The target is a cytochrome c domain-containing protein from Campylobacterales.

Target sequence: MKYIFLTFLISLSLEANSYGNLLLEGNCTTCHHKTKNISAPSLKVIVTRYKEAFAKKEDFVSYMSTWVVKPKEETSIMLDMISKYELMPELGYDKDTLEIISSYLYDMNFDEEK

Starting minibinder sequence: QSPLEKIAAVIKKKIDRYKRRKRAGESEEELSVYARVIKHNMGVNKEDAKGASPALRAKIERALEELAADLERAVAAN

Predicted complex (target, then binder):
């Protein structure tokens, strides 16, 4: 009884991580490498900057998802990266999808040698 | 013109936009988030200026000091 309930809770957690990763890989990693600045800033740099500006997860998710829906220089926290890589184009992403991705990014571990 | 100078010019434009949004009656919550964005932009540019020539660094630090004072006045205005 107890082990069946615990196994179910572990399975739900693993599926949530897989869904966030699926959305990240399907929407973002074509241009944003996880750790390398190639044609766009890496996800690691982006997450670091957003955590510096927005310590609370709710603010981090709200600001990142809102910005990606309609990227503008005037609302960017990353002017140095716009100077280097140009402004991210508006790609028509759904806000709810971006909130899921942003929440996953907030919890993601980029120092992955584990 | 260096990337540091271009960014300082964009920061100035954002401060001017902050003033317009405030005059237009935008909420204190929205304005405070925007001011935080501008302050973060200034902090990153100041840090990046440490890698510039001494002359460029001094120019950027003076410009950012003036911009910070301008933003502070704009935040304090009613």
């Amino acid at each position: 009884m107890k082990y069946i309930f615990l196994t179910f809770l572990i399975s739900l957690s693993l599926e949530a991580n897989s869904y966030g990763n699926l959305l990240l890989e399907g929407n973002c990693t074509t241009c944003h490498h996880k750790t390398k600045n190639i044609s766009a800033p890496s996800l690691k740099v982006i997450v670091t900057r957003y955590k510096e500006a927005f310590a609370k997860k709710e603010d981090f998710v709200s600001y990142m998802s809102t910005w990606v829906v309609k990227p503008k220089e005037e609302t960017s926290i990353m002017l140095d990266m716009i100077s280097k890589y140009e402004l991210m184009p508006e790609l028509g992403y759904d806000k709810d999808t971006l909130e899921i991705i942003s929440s996953y990014l907030y919890d993601m571990n980029f120092d992955e040698e584990k | 013109q260096s990337p540091l100078e271009k960014i300082a010019a964009v920061i100035k434009k954002k401060i001017d936009r902050y003033k317009r949004r405030k005059r237009a009656g935008e909420s204190e919550e929205e304005l405070s988030v925007y001011a935080r964005v501008i302050k973060h932009n200034m902090g990153v540019n100041k840090e990046d200026a440490k890698g510039a020539s001494p002359a460029l660094r001094a120019k950027i630090e003076r410009a950012l000091e003036e911009l910070a004072a301008d933003l502070e006045r704009a935040v304090a205005a009613n």

All structures and binding effects described here are computed predictions, not measurements.

If the binder carried E29H, replacing a helix 2 glutamate that makes no steady target contact, would its predicted binding get stronger?

Yes, much stronger, and this becomes the working design. His29 hydrogen-bonds to target Asp59, while binder Val33 and Val37 gain contact with target Phe54. A hydrogen-bond donor probably suits the acidic Asp59 better than another negative charge does.

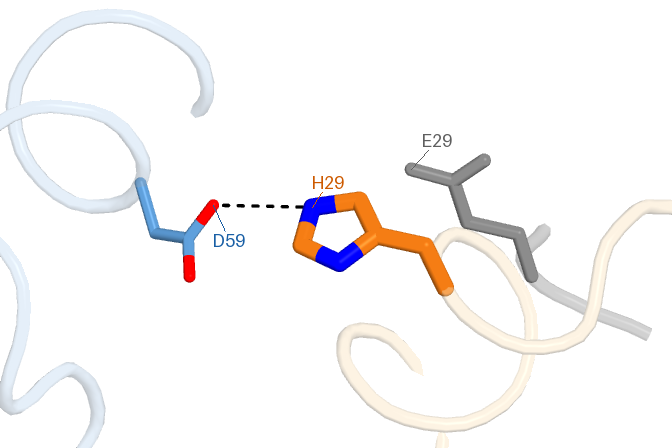
E29H is shown with the old side chain gray, the new one orange and target Asp59 blue. Each close-up shows one of several predicted models, with close polar atoms joined by dashes; a bond that most other predictions lack is treated as absent in the text.

Binder Lys14, on helix 1, hydrogen-bonds to the target backbone at Glu73 and Ser76 and rests against Glu74 and Leu79. Does K14I make the binder stickier?

No, it is predicted to be far less sticky. Ile14 keeps the packing, but its side chain cannot donate hydrogen bonds, which likely loosens the hold on this target loop. Binder His29 and Tyr34 also lose their hydrogen bonds to the target.

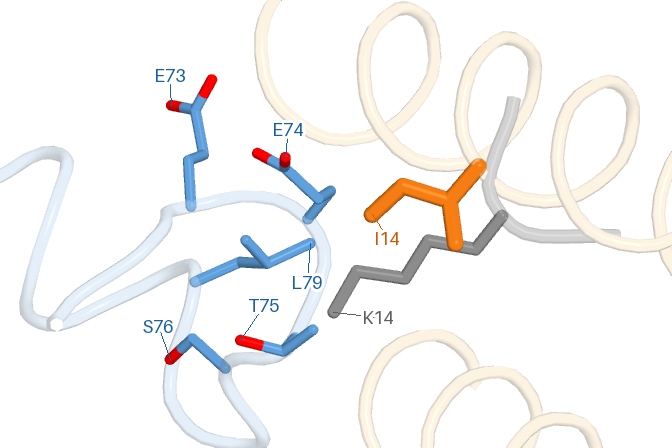
K14I is shown beside target Glu73, Glu74, Ser76 and Leu79.

Would K14R/H29E, changing that same lysine and the histidine bonded to target Asp59, raise binding?

It wouldn't; predicted binding falls sharply. Arg14 forms a salt bridge with target Glu73 and bonds to the Glu74 backbone, but loses the lysine's backbone bonds. Glu29 has no steady contact. Undoing E29H could explain the drop, so arginine's own effect is uncertain.

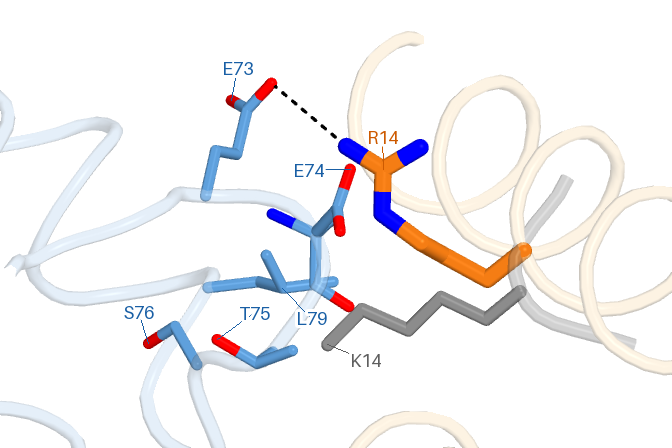
K14R is shown near target Glu73, Glu74, Ser76 and Leu79.

On helix 2, binder Tyr34 bonds to the backbone of target Glu74, and binder Val37 nestles against target Phe54, Tyr63 and Ile77. Does Y34K/V37F improve on the working design?

No, predicted binding declines steeply. The binder cannot be placed reliably, so its new contacts are unknown. Phenylalanine may overfill the valine's hydrophobic site, though losing the tyrosine could matter as much.

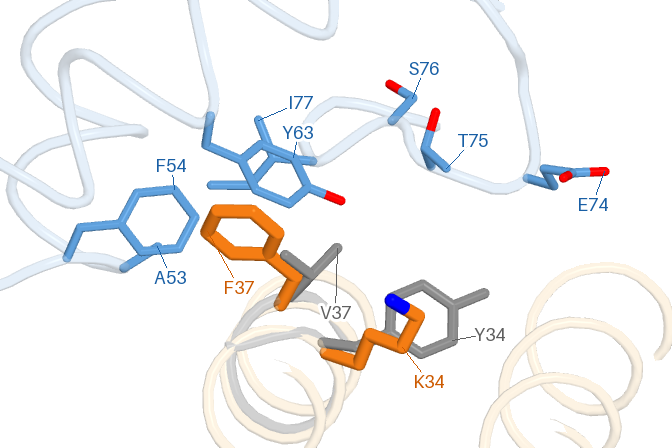
Y34K/V37F is laid onto the earlier design's pose, near target Phe54, Tyr63, Glu74 and Ile77.

Binder Ile7, on helix 1, touches target Leu79 and Asp80, while binder His40, on helix 2, meets target Arg49, Ala53 and Ile77. With I7Y/H40D, would the complex be more or less stable?

Much less stable, by prediction, and no dependable arrangement emerges. Aspartate may be unwelcome near target Glu52 and Ile77, or tyrosine may be too bulky; the effects cannot be separated.

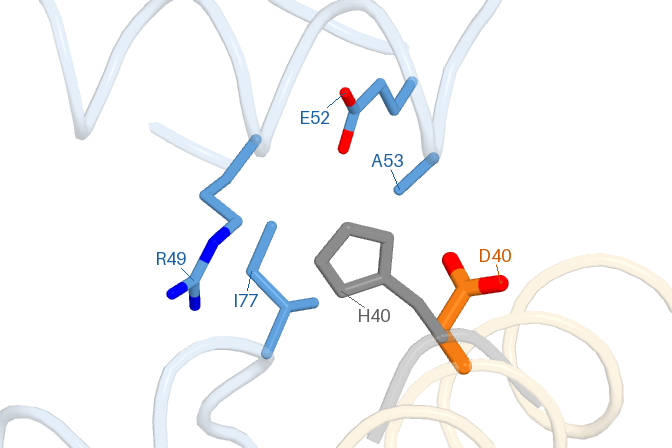
H40D is shown among target Arg49, Glu52, Ala53 and Ile77.

Binder Pro3, on helix 1, grazes target Ser83, and binder Val33, on helix 2, lies against target Phe54 and Tyr63. If the binder carried P3L/V33L, would binding get stronger?

No, predicted binding stays about the same, and neither substitution is kept. Leu3 settles against target Ser83, and Leu33 reaches target Asp59 while retaining both aromatic neighbors. There seems to be room for these leucines, but little to gain.

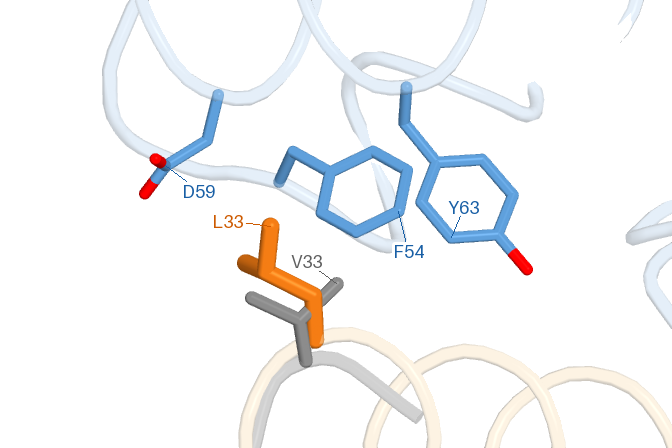
V33L is shown with target Phe54, Asp59 and Tyr63.

On helix 2, binder Arg36 bonds to the backbone of target Ala53, and binder His40 touches target Arg49, Ala53 and Ile77. Does R36N/H40V make the binder stickier?

Yes, it is predicted to be stickier, and both substitutions join E29H in the working design. Asn36 keeps the backbone bond and also packs against Ala53. Val40 keeps the histidine's partners and adds target Glu52. Binder Lys14 gains a bond to the target backbone at Glu74, and binder Asn41 shifts one from Ile77 to Leu79. Smaller side chains may seat the helix better, though neither substitution can take the credit alone.

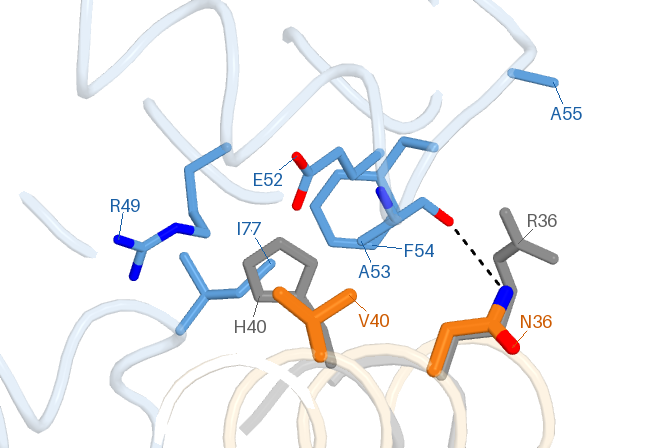
R36N/H40V is shown against target Arg49, Glu52, Ala53 and Ile77.

On helix 1, binder Lys13 has no lasting target contact, and binder Arg17 only brushes target Glu74. Would K13H/R17K raise binding?

It wouldn't; it lowers predicted binding. His13 finds no steady partner, while Lys17 packs against Glu74 and forms a salt bridge with it. These contacts do not explain the loss.

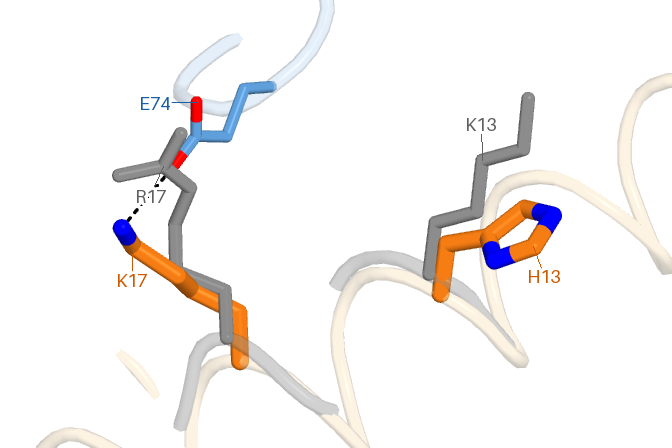
K13H/R17K is shown with target Glu74.

Compared with the working design, does K13R alone, replacing that unengaged lysine, improve binding?

No, predicted binding is on a par, so Lys13 stays. Arg13 makes a salt bridge with target Glu73, but the attraction may only repay the cost of pulling flexible, charged groups away from water.

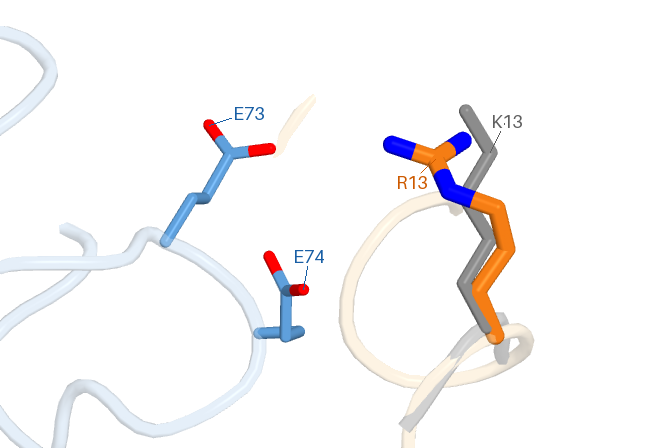
K13R is shown beside target Glu73 and Glu74.

Binder Val10, on helix 1, contacts target Glu73 and Leu79, and binder Val44, on helix 2, contacts target Arg49 and Asp80. Would V10L/V44I leave the complex more or less stable?

Far less stable, according to the prediction. Both new residues keep the same partners, while binder Val40 loses contact with target Arg49. The added bulk may prop the surfaces apart, but the contacts say little about so large a drop.

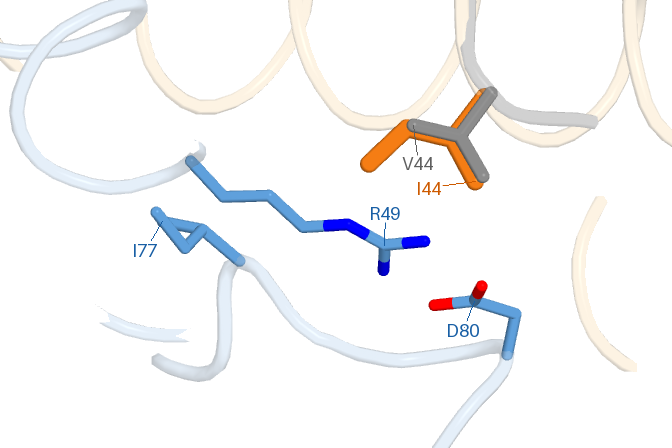
V44I is shown near target Arg49, Ile77 and Asp80.

Binder Val40 fits among target Arg49, Glu52, Ala53 and Ile77. If the binder carried V40I, would binding get stronger?

No, it is predicted to weaken greatly. Ile40 no longer touches target Ile77, and binder Asn36 loses its packing against target Ala53. That one extra carbon costs so much suggests a tightly fitted site.

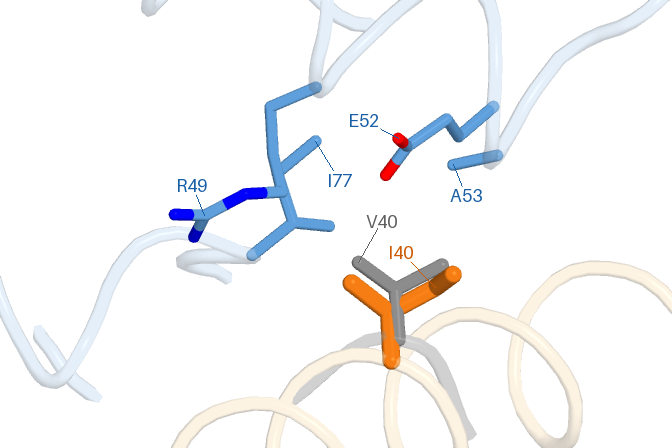
V40I is shown among target Arg49, Glu52, Ala53 and Ile77.

Binder Lys14 bonds to the target backbone at Glu73, Glu74 and Ser76, and binder Asn41, on helix 2, does so at Ser76 and Leu79. Does K14E/N41M make the binder stickier?

No, it is expected to be far less sticky, and its position on the target becomes uncertain. Neither new side chain can donate hydrogen bonds, and Glu14 would face the loop's glutamates. Both problems plausibly contribute.

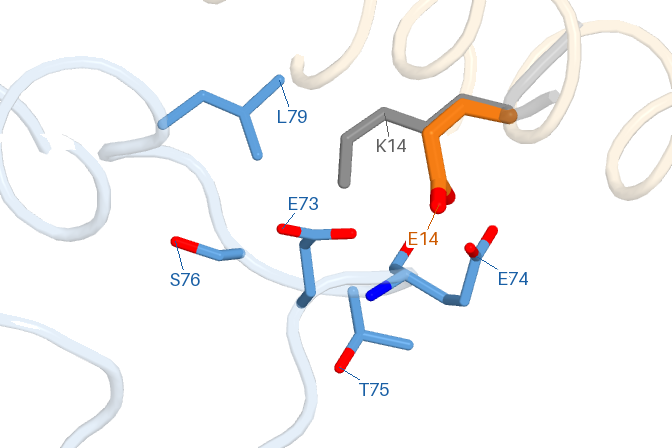
K14E is laid onto the earlier design's pose, beside target Glu73, Glu74, Ser76 and Leu79.

Binder Ile11, on helix 1, just reaches target Leu79, while binder Asn36 bonds to and rests against target Ala53. Would I11Y/N36Y raise binding?

It wouldn't; computed binding drops sharply, with no trustworthy structure for the complex. Either aromatic ring might crowd the interface.

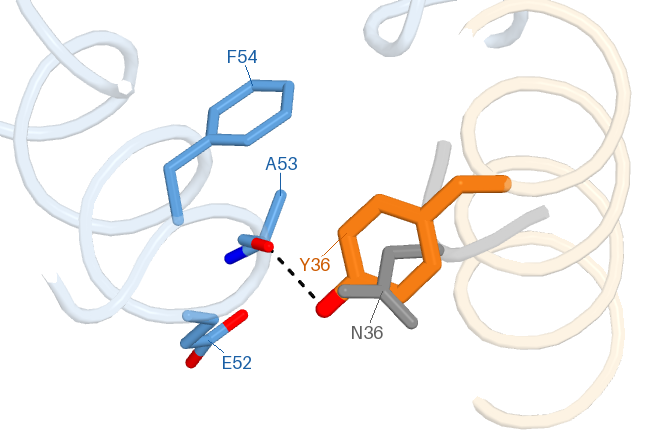
N36Y is shown with target Glu52, Ala53 and Phe54.

Binder Val37 touches target Phe54, Tyr63 and Ile77, and binder Val44 touches target Arg49 and Asp80. Does V37L/V44R bind better than the working design?

No, predicted binding declines a great deal. Leu37 contacts target Ser76 and Ile77 but loses both aromatic partners. Arg44 keeps the valine's neighbors but brings positive charge close to target Arg49. Poorer packing, repulsion or both may be responsible.

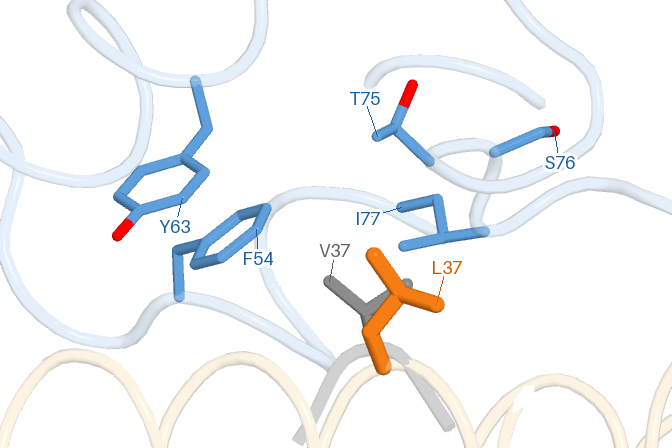
V37L is shown near target Phe54, Tyr63, Ser76 and Ile77.

Binder Asp48, on helix 2, sits near the like charge of target Asp80. With D48S, would the complex be more or less stable?

About equally stable in the prediction, so Asp48 remains. Ser48 removes the charge and makes no steady contact. Any repulsion here is probably weak, perhaps screened by water.

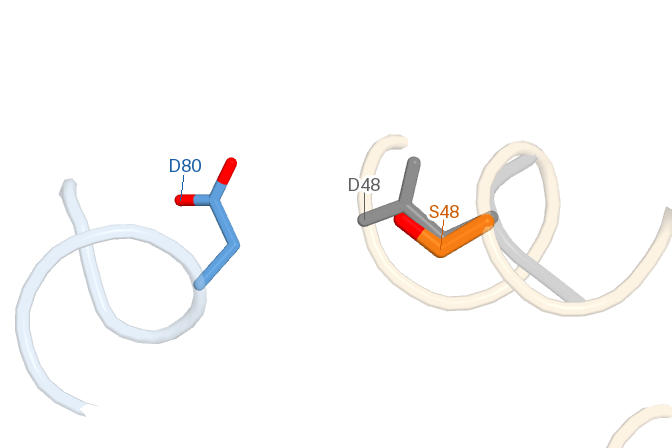
D48S is shown beside target Asp80.

Binder His29 bonds to target Asp59, while binder Asn41 bonds to the target loop's backbone and lies against its Ile77 and Leu79. If the binder carried H29R/N41Y, would binding get stronger?

No, modelled binding is much weaker, and the binder has no reliable placement. Tyrosine is unlikely to reproduce asparagine's close backbone bonds, although the arginine may share the blame.

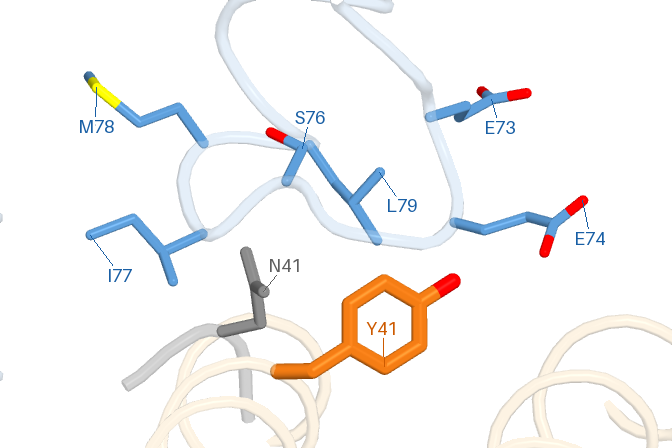
N41Y is shown with the target loop, including Ser76, Ile77, Met78 and Leu79.

Does V44E, replacing the binder valine that rests against target Arg49 and Asp80, make the binder stickier?

No, it is predicted to be less sticky. Glu44 forms a salt bridge with target Arg49 but also approaches target Glu52 and Asp80, and binder Val40 loses its contact with Arg49. Repulsion and disturbed packing likely outweigh the new attraction.

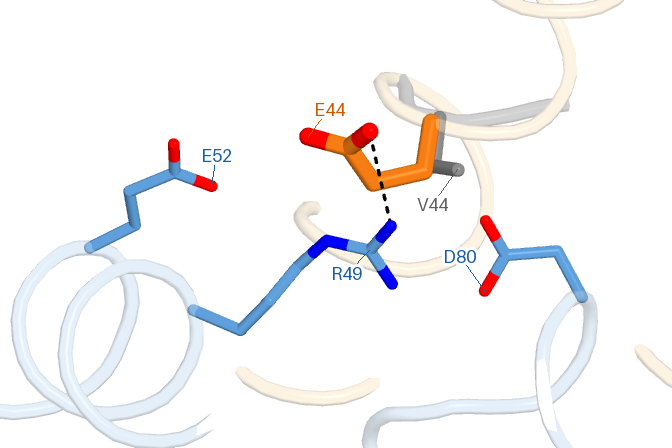
V44E is shown among target Arg49, Glu52 and Asp80.

Which design comes out best overall?

It is E29H/R36N/H40V, which has a confidently modelled interface and is predicted to bind far better than the start.

Final sequence: QSPLEKIAAVIKKKIDRYKRRKRAGESEHELSVYANVIKVNMGVNKEDAKGASPALRAKIERALEELAADLERAVAAN

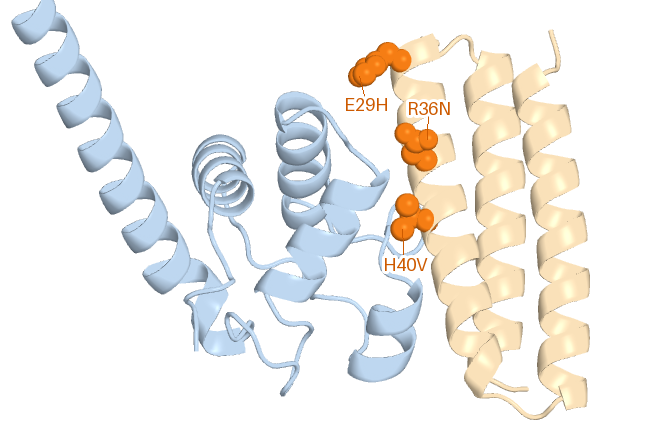
The final complex is shown with the target pale blue, the binder pale orange and the side chains of E29H/R36N/H40V as orange spheres.

What does this target want from a binder?

The predictions favor hydrogen-bond donors facing the backbone of the target loop from Glu73 to Leu79, supplied by binder Lys14, Tyr34 and Asn41. They also favor binder His29 over glutamate opposite target Asp59, and the compact binder pair Asn36 and Val40 beside target Ala53.

For packing, they favor modest hydrophobic side chains: binder Ile7 and Val10 against target Leu79, binder Val33 and Val37 against target Phe54 and Tyr63, and binder Val40 and Val44 beside target Arg49. Position 33 appears to tolerate leucine, whereas even isoleucine is costly at 40.

The predictions disfavor a hydrophobic replacement for binder Lys14, and charge at binder position 44, where the target presents both signs. Larger residues at binder positions 10, 37, 41 and 44 also look risky, though that evidence comes mostly from paired substitutions. Added salt bridges bring no predicted gain in these designs; close fit and backbone hydrogen bonds appear to matter more.